Designing a minibinder against a DUF1249 domain-containing protein

The starting design was a helical minibinder of 74 residues, and its target was a DUF1249 domain-containing protein from Alteromonadaceae. All structures and binding outcomes here were predicted computationally, and none was measured.

Target sequence: MHKKNPIKRKYVPHLPSLLAMGEHNYGKLMMLLPEVDEVNLQYEFSINETLTYRIVIKDAARYTTTVDIAQVAKNLPKFLLPSLTVRLYHDVRSAEVLAAQNIGRIKASYDYPNLHMHQKNEKFMVNVFLTEWLTFCMQHQP

Starting binder sequence: GLDEWLRRVREAFEADPSARGDLPAVVRNARFIFEMVFILGEPLSEEEKREARRKFEALLRELRERKEELEREQ

Co-folded model of the target and the binder:
């Protein structure tokens, strides 16, 4: 037991909003992607001369679509270009981030005692990043 | 590992004037990768995560200070 959560946390926002962020990001993705049924379709959203977001359809099933969303930028080396794997659940209209940097560990089995607490905070942060990315894309739709 | 990755971030920042001009993008990207790869992607204890975060925040502070130095020099 290395760290205790305070019972009262005045700095933690009240966010029913992890669920709401998933629904929000689903809506944004569906607005950005005219077609989600064909694997390997690619969509690019150029934010400026040096930054583009690329979205690739990786898997398409009856009730789900899985996409990779990655930054492409001329002024940064590849190891500093983030990527997210996102699954769209069409029946519940929600988006879930499955992995980052093509690493499938976000959903991997975790055996550590504090995984629930860590996963909650990191999943929130990942959804914030996704929302920011999608907002940039929407502002620069072709 | 983490120490090598932090070194590469520092070196990339120093080598590329465009990266220095867009420090917010560098910080945002670095934080994303740090959290996803080194915090979530490694079986670290809470103490190890705290140390990793300390190292990362120290790098970010260093990059900000270095940017300010370079802007004062021209």

The binder's first helix rested Trp5 and Arg8 on target Phe79, and Ala12 on target Pro77. Its second helix supplied most of the interface. There Asn29 hydrogen-bonded to target Gln71 and the backbone of Leu80, while Phe32 sat among target residues including Pro82, Ala100 and Phe129. Farther along, the binder's Glu35, Met36 and Leu40 met target Met125, Val126 and Glu122, respectively. Every substitution below was made in the binder, on the current lead (the best design so far).

1. For binding to the target, A12L with A19M was predicted to be neutral. Leu12 kept alanine's contact with target Pro77 and also reached Phe79, while Met19 settled against target Leu76, which Ala19 had only grazed. This nonpolar loop apparently had room for larger side chains without rewarding them. The starting design remained the lead.

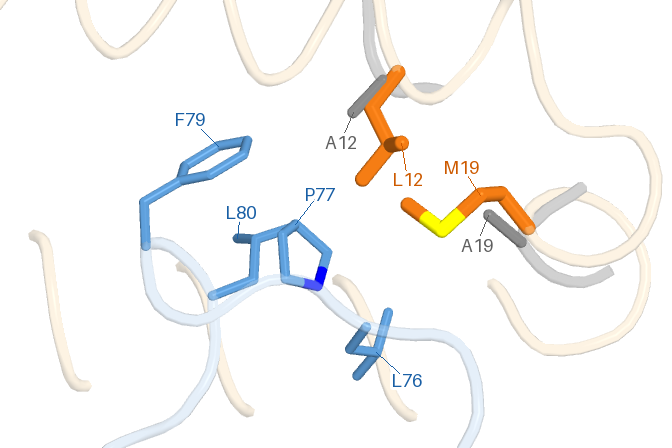
A12L and A19M beside target Leu76, Pro77, Phe79 and Leu80, with old side chains gray, new ones orange and target residues blue. The close-ups each come from a single predicted structure, whose polar contacts are dashed; the text counts only contacts that most of the models share.

2. In the N29T, I39Y, R53N variant, the predicted interaction was greatly weakened, and no reliable binding arrangement emerged. Asn29 had bonded to target Gln71 and the Leu80 backbone, and threonine may be too short to do both. Ile39 had only brushed target Glu122 and Arg53 had no lasting contact, so position 29 was the likeliest cause, though it was not changed alone.

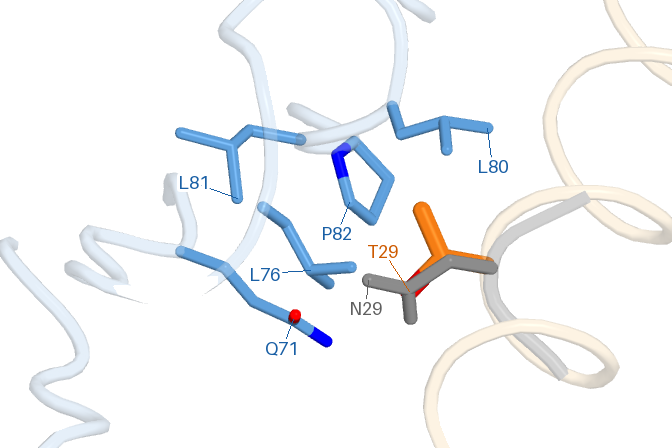
N29T near target Gln71, Leu80 and Pro82.

3. E35R with L44Y appeared to impair predicted binding severely, leaving the binder without a convincing placement. Glu35 had lain against target Met125, whereas Leu44 sat in a binder loop with no regular contact. Arginine's extra length and opposite charge may have suited that spot poorly, but the tyrosine could also have contributed.

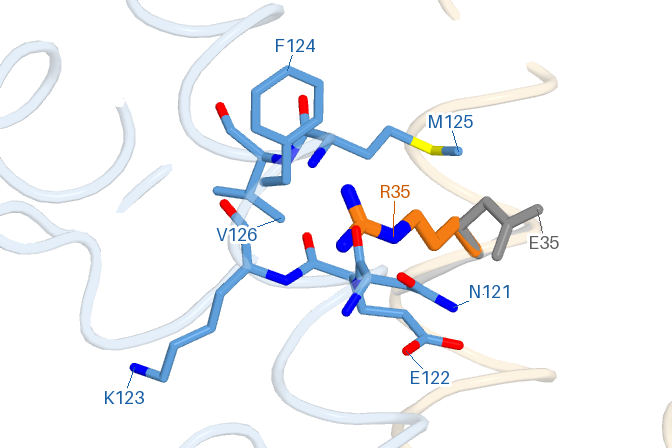
E35R near target Glu122, Met125 and Val126.

4. The L6I, D22N, E42R variant was built from the current lead and was predicted to bind about as well. Asp22 had made no steady contact, but Asn22 hydrogen-bonded to target Asn48 and Thr50. Positions 6 and 42 stayed off the interface. The binder shifted and traded contacts, with Phe32 gaining target Met125 and Val126 but losing Leu84. The lead was unchanged.

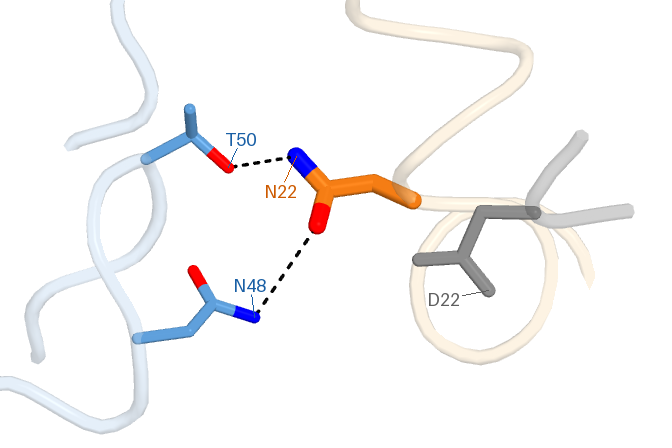
D22N with target Asn48 and Thr50.

5. Under R8V and E35A, the modelled interface became far weaker, and the binder could not be placed with confidence. Arg8 had covered target Phe79, and Glu35 had touched target Met125. Long charged side chains can pack through their carbon stems, and shortening both plausibly removed support at two separate sites.

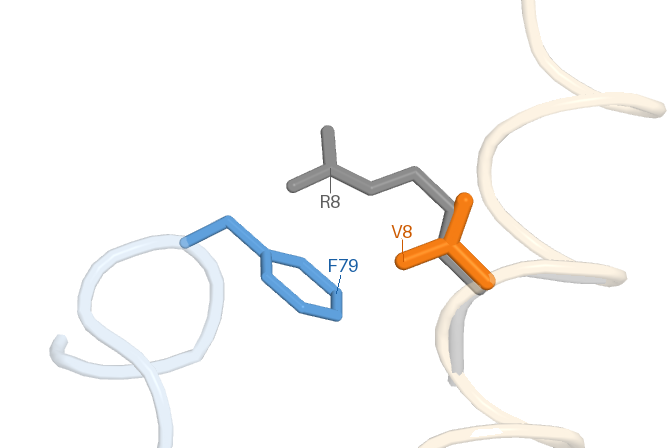
R8V near target Phe79.

6. For predicted binding, R8Q with S18G and R53N was strongly detrimental, yielding no dependable complex. Glutamine lacks the reach and charge that Arg8 had presented to the ring of target Phe79. Glycine removed the serine side chain beside target Asn75 and may have loosened the second helix, while position 53 had been off the interface. Their effects could not be separated.

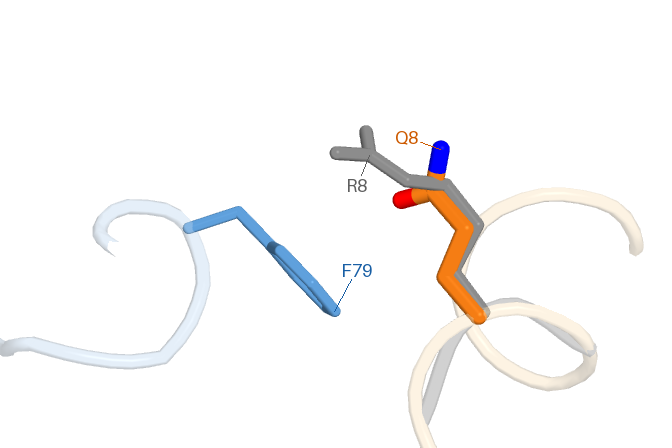
R8Q near target Phe79.

7. In the A12D, M36H, E47K variant, the computed interaction was much weaker, with no well-defined docking. Ala12 had touched target Pro77, and Met36 had nestled against target Ala100 and Val126. Both nonpolar sites were now offered polar groups, which are costly to bury and could explain the loss. Glu47 had made no persistent contact.

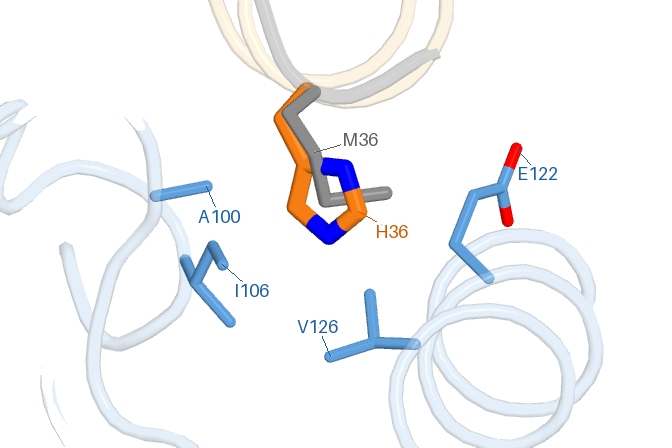
M36H near target Ala100, Ile106, Glu122 and Val126.

8. D22N with E42R appeared to improve predicted binding, and this design became the current lead. Asn22 again bonded to target Asn48 and Thr50, as suits an amide that can both donate and accept hydrogen bonds. The binder shifted, bringing its Val9, Asp16 and Val26 to target Phe79, Asn75 and Leu76. Arg42 had no steady contact, so Asn22 was the more visible, though unproven, cause. Design 4 differed only by L6I, which seemed to have cancelled the gain for reasons the contacts did not reveal.

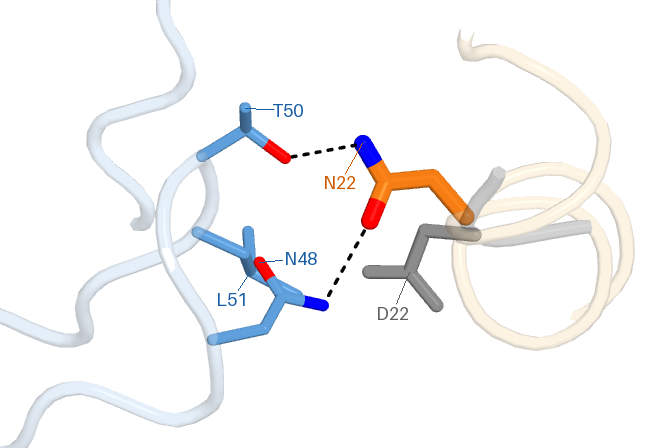
D22N with target Asn48, Thr50 and Leu51.

9. The S18Y, V26Y variant, built from the new lead, was predicted to be neither stronger nor weaker. Tyr26 extended valine's contact with target Leu76 to Leu80, while Tyr18 lost serine's faint touch on target Asn75. As the binder moved, hydrogen bonds from its Asp16 to target Asn75 and its Asn22 to target Thr50 disappeared, perhaps offsetting the added packing. Neither substitution was kept.

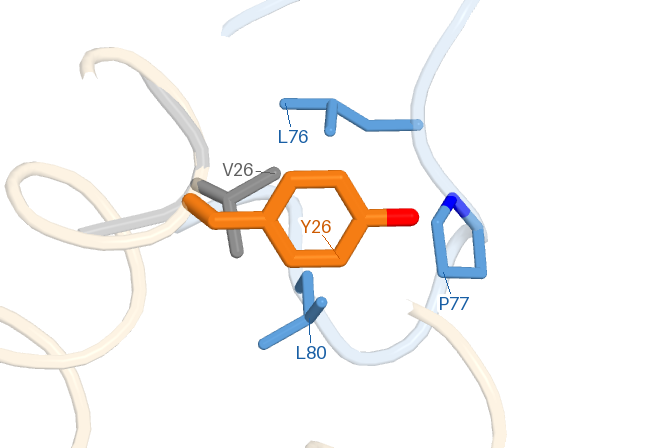
V26Y beside target Leu76, Pro77 and Leu80.

10. Under N29W and I33F, the predicted interface became much weaker, and no credible bound position was found. Tryptophan could not be expected to reproduce the bonds from Asn29 to target Gln71 and the Leu80 backbone. Ile33 had fitted against target Leu80 and Ile103, and two large rings a helical turn apart may also have crowded this surface.

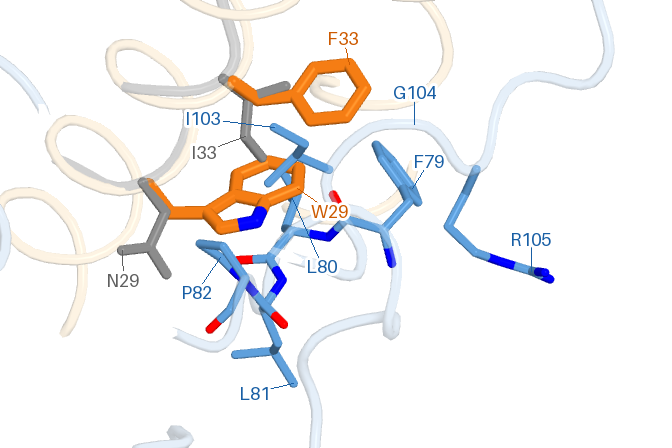
N29W and I33F near target Leu80, Pro82 and Ile103.

11. For binding to the target, A12F with S18Y and R42H was computed to be neutral, and the lead stood. Phe12 spread from target Pro77 onto Leu76 and Leu80, Tyr18 lay against target Asn75 and Leu76, and His42 stayed clear. The binder shifted, however, and its Asp16 lost the bond to target Asn75. As in design 1, extra bulk on this loop brought no net advantage.

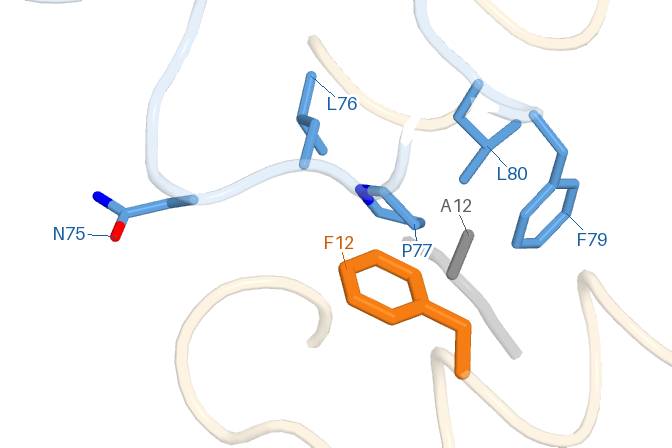
A12F beside target Leu76, Pro77 and Leu80.

12. In the G1F, F32L variant, the modelled interaction was sharply weakened, and the binder's placement became uncertain. Phe32 had occupied a hydrophobic site formed by target Pro82, Ala100, Ile103, Met125, Val126 and Phe129. Leucine is also nonpolar, but smaller and not flat, so it probably filled the site poorly. Gly1 had been off the interface, making it the less likely cause.

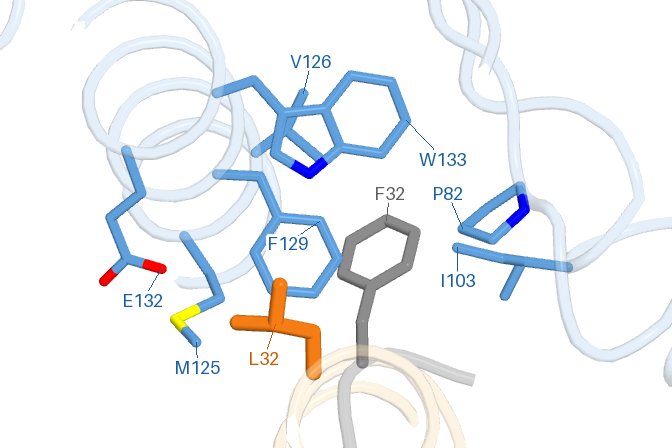
F32L among target Pro82, Ile103, Met125, Val126 and Phe129.

13. S18G, F32Y and E35D together appeared to impair predicted binding greatly. In a shifted complex, Tyr32 retained only target Phe129 from the phenylalanine's site, suggesting that its hydroxyl was poorly accommodated. The shorter Asp35 no longer reached target Met125, and Gly18, like serine, only skimmed target Asn75. New hydrogen bonds elsewhere, including binder Arg28 to target Thr50, evidently did not compensate.

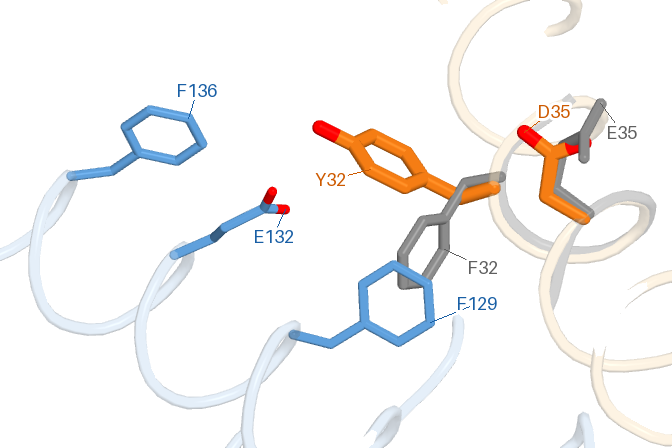
F32Y and E35D with target Phe129, Glu132 and Phe136.

14. The G1L, N29M, F32L variant was built from the current lead and was predicted to be by far the weaker binder, with no trustworthy complex. Methionine lacked the amide that had linked Asn29 to target Gln71 and Leu80, and leucine again replaced the ring beside target Phe129. Either change might have sufficed, while position 1 had offered no contact to lose.

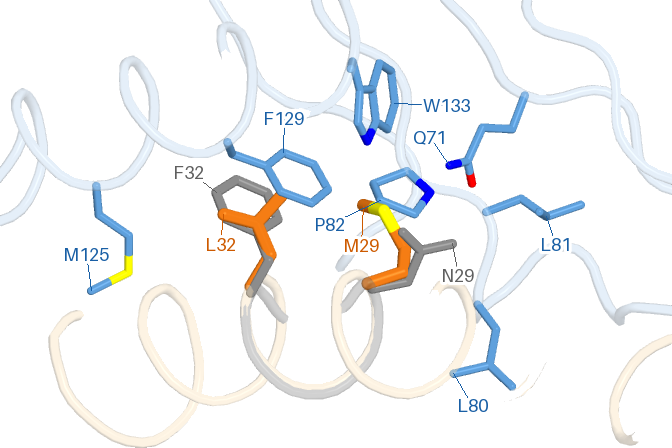
N29M and F32L near target Gln71, Leu80, Pro82 and Phe129.

15. Under A25G and R42I, the computed interface became weaker. Ala25 had only just reached target Leu51, Gly25 was equally marginal beside target Leu76, and position 42 remained away from the target. The binder shifted, losing its bonds to target Asn75 and Thr50. Direct contacts explained little, though glycine may have destabilized the helix carrying Asn22 and Asn29.

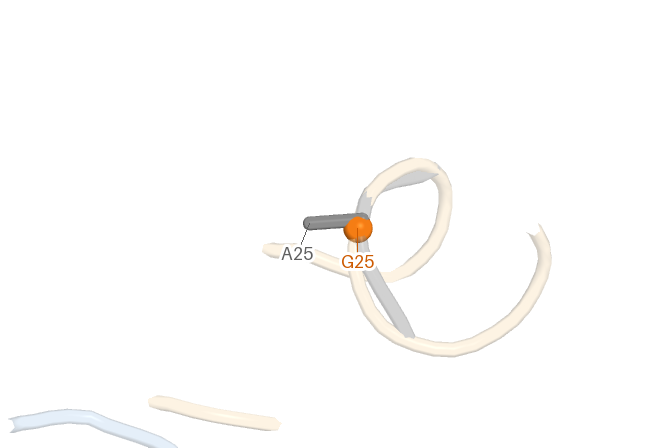
A25G, with no target residue close enough to be drawn.

16. For predicted binding, G1Y with N22V and N29Y was highly detrimental, and no clear binding mode remained. Valine could not replace the side-chain bonds from Asn22 to target Asn48 and Thr50, and tyrosine was probably too bulky for the place of Asn29 beside target Gln71 and Leu80. Gly1 had no steady contact, so losing both amides was the simplest explanation.

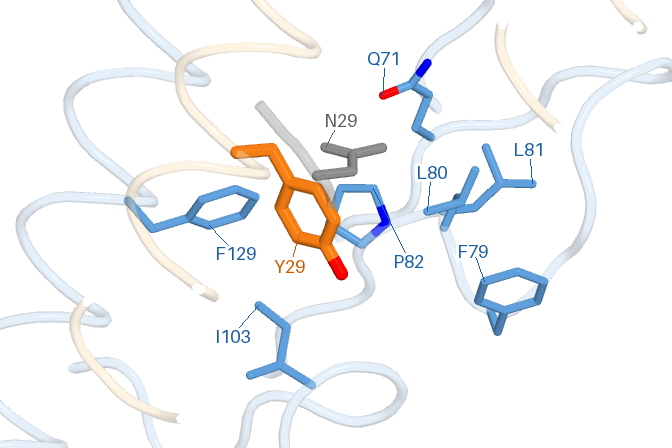
N29Y near target Gln71, Leu80 and Pro82.

17. In the F13L, R20Y, L40A variant, the predicted interaction was greatly strengthened, and it became the current lead. Leu40 had rested on target Glu122 and Met125, whereas Ala40 kept Glu122 and hydrogen-bonded through its backbone to target His118. Leu13 came lightly against target Leu80, and Tyr20, like arginine, stayed off the interface. Binder Ser18 took over from Asp16 in bonding to target Asn75, and Asn22 added contact with target Leu51. The binder may have seated better overall, but no single substitution could be credited.

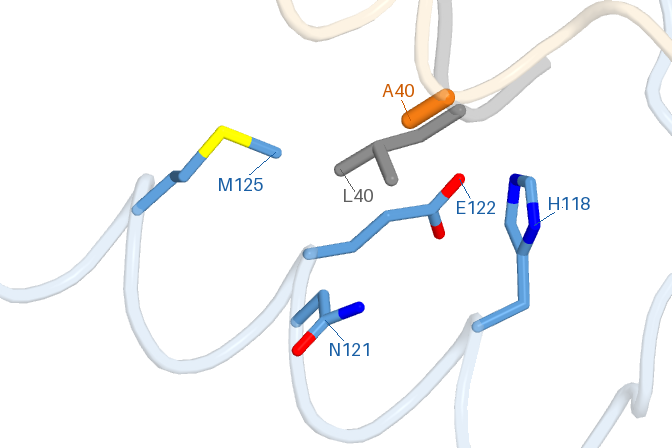
L40A beside target His118, Glu122 and Met125.

18. R28Y with A40T appeared to impair modelled binding severely. Arg28 had lain on target Phe136, while Tyr28 instead bonded to target Glu132. Thr40 touched target Glu122 and Met125 but lost the backbone bond to His118, and the binder moved, breaking the backbone bond from its Ser18 to target Asn75. Lost packing on Phe136 or threonine's poor fit to a helix could have been responsible. Both substitutions were dropped.

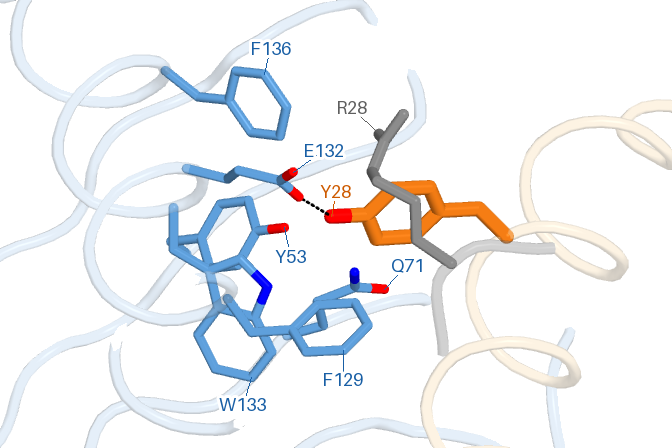
R28Y near target Phe129, Glu132 and Phe136.

19. The A40L, R42E variant was built from the current lead and was predicted to bind about equally well, so the lead stayed. Leu40 gave up the bond to target His118 but lay against Asn121, Glu122 and Met125, and Glu42 made no steady contact. Both substitutions restored starting residues, suggesting that the earlier gains owed more to D22N and to F13L or R20Y, although opposing effects could not be excluded.

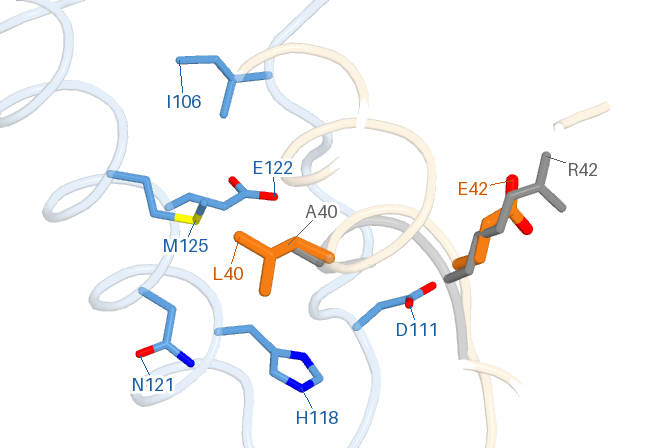
A40L and R42E near target His118, Asn121, Glu122 and Met125.

The best design overall was design 17, which carried F13L, R20Y, D22N, L40A and E42R. It was predicted to bind far better than the starting design, with a confidently modelled interface.

Final binder sequence: GLDEWLRRVREALEADPSAYGNLPAVVRNARFIFEMVFIAGRPLSEEEKREARRKFEALLRELRERKEELEREQ

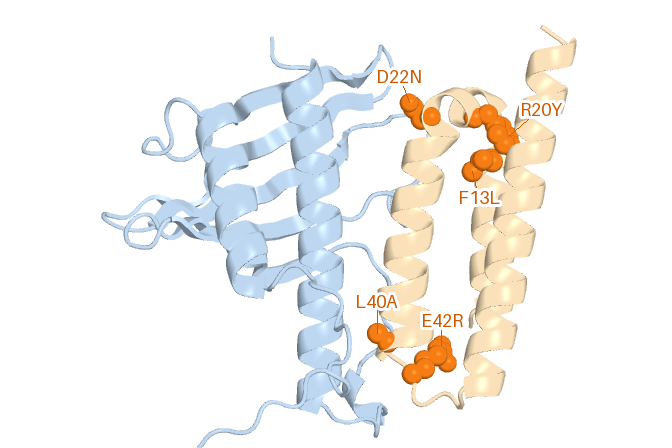
The final complex, with the target pale blue, the binder pale orange and side chains that differ from the start as orange spheres.

The predictions favored a binder whose second helix combined a hydrophobic center with well-placed polar groups. Phenylalanine at binder position 32 suited the site around target Pro82, Ala100, Val126 and Phe129, supported by nonpolar Ile33, Met36 and Val37. Asparagine was favored at 29, for target Gln71 and the Leu80 backbone, and at 22, for target Asn48 and Thr50. The long side chains of the binder's Arg8, Arg28 and Glu35 seemed worth keeping against target Phe79, Phe136 and Met125. Position 12 tolerated small or large nonpolar residues, position 18 serine or tyrosine, and position 40 alanine or leucine.

The predictions disfavored replacing Asn29, Phe32 or Glu35, placing polar residues at 12 or 36, and introducing glycine into the second helix. Extra bulk against the target loop from Leu76 to Leu80 brought no predicted gain. Because every design combined substitutions, these preferences remained inferences about the individual positions.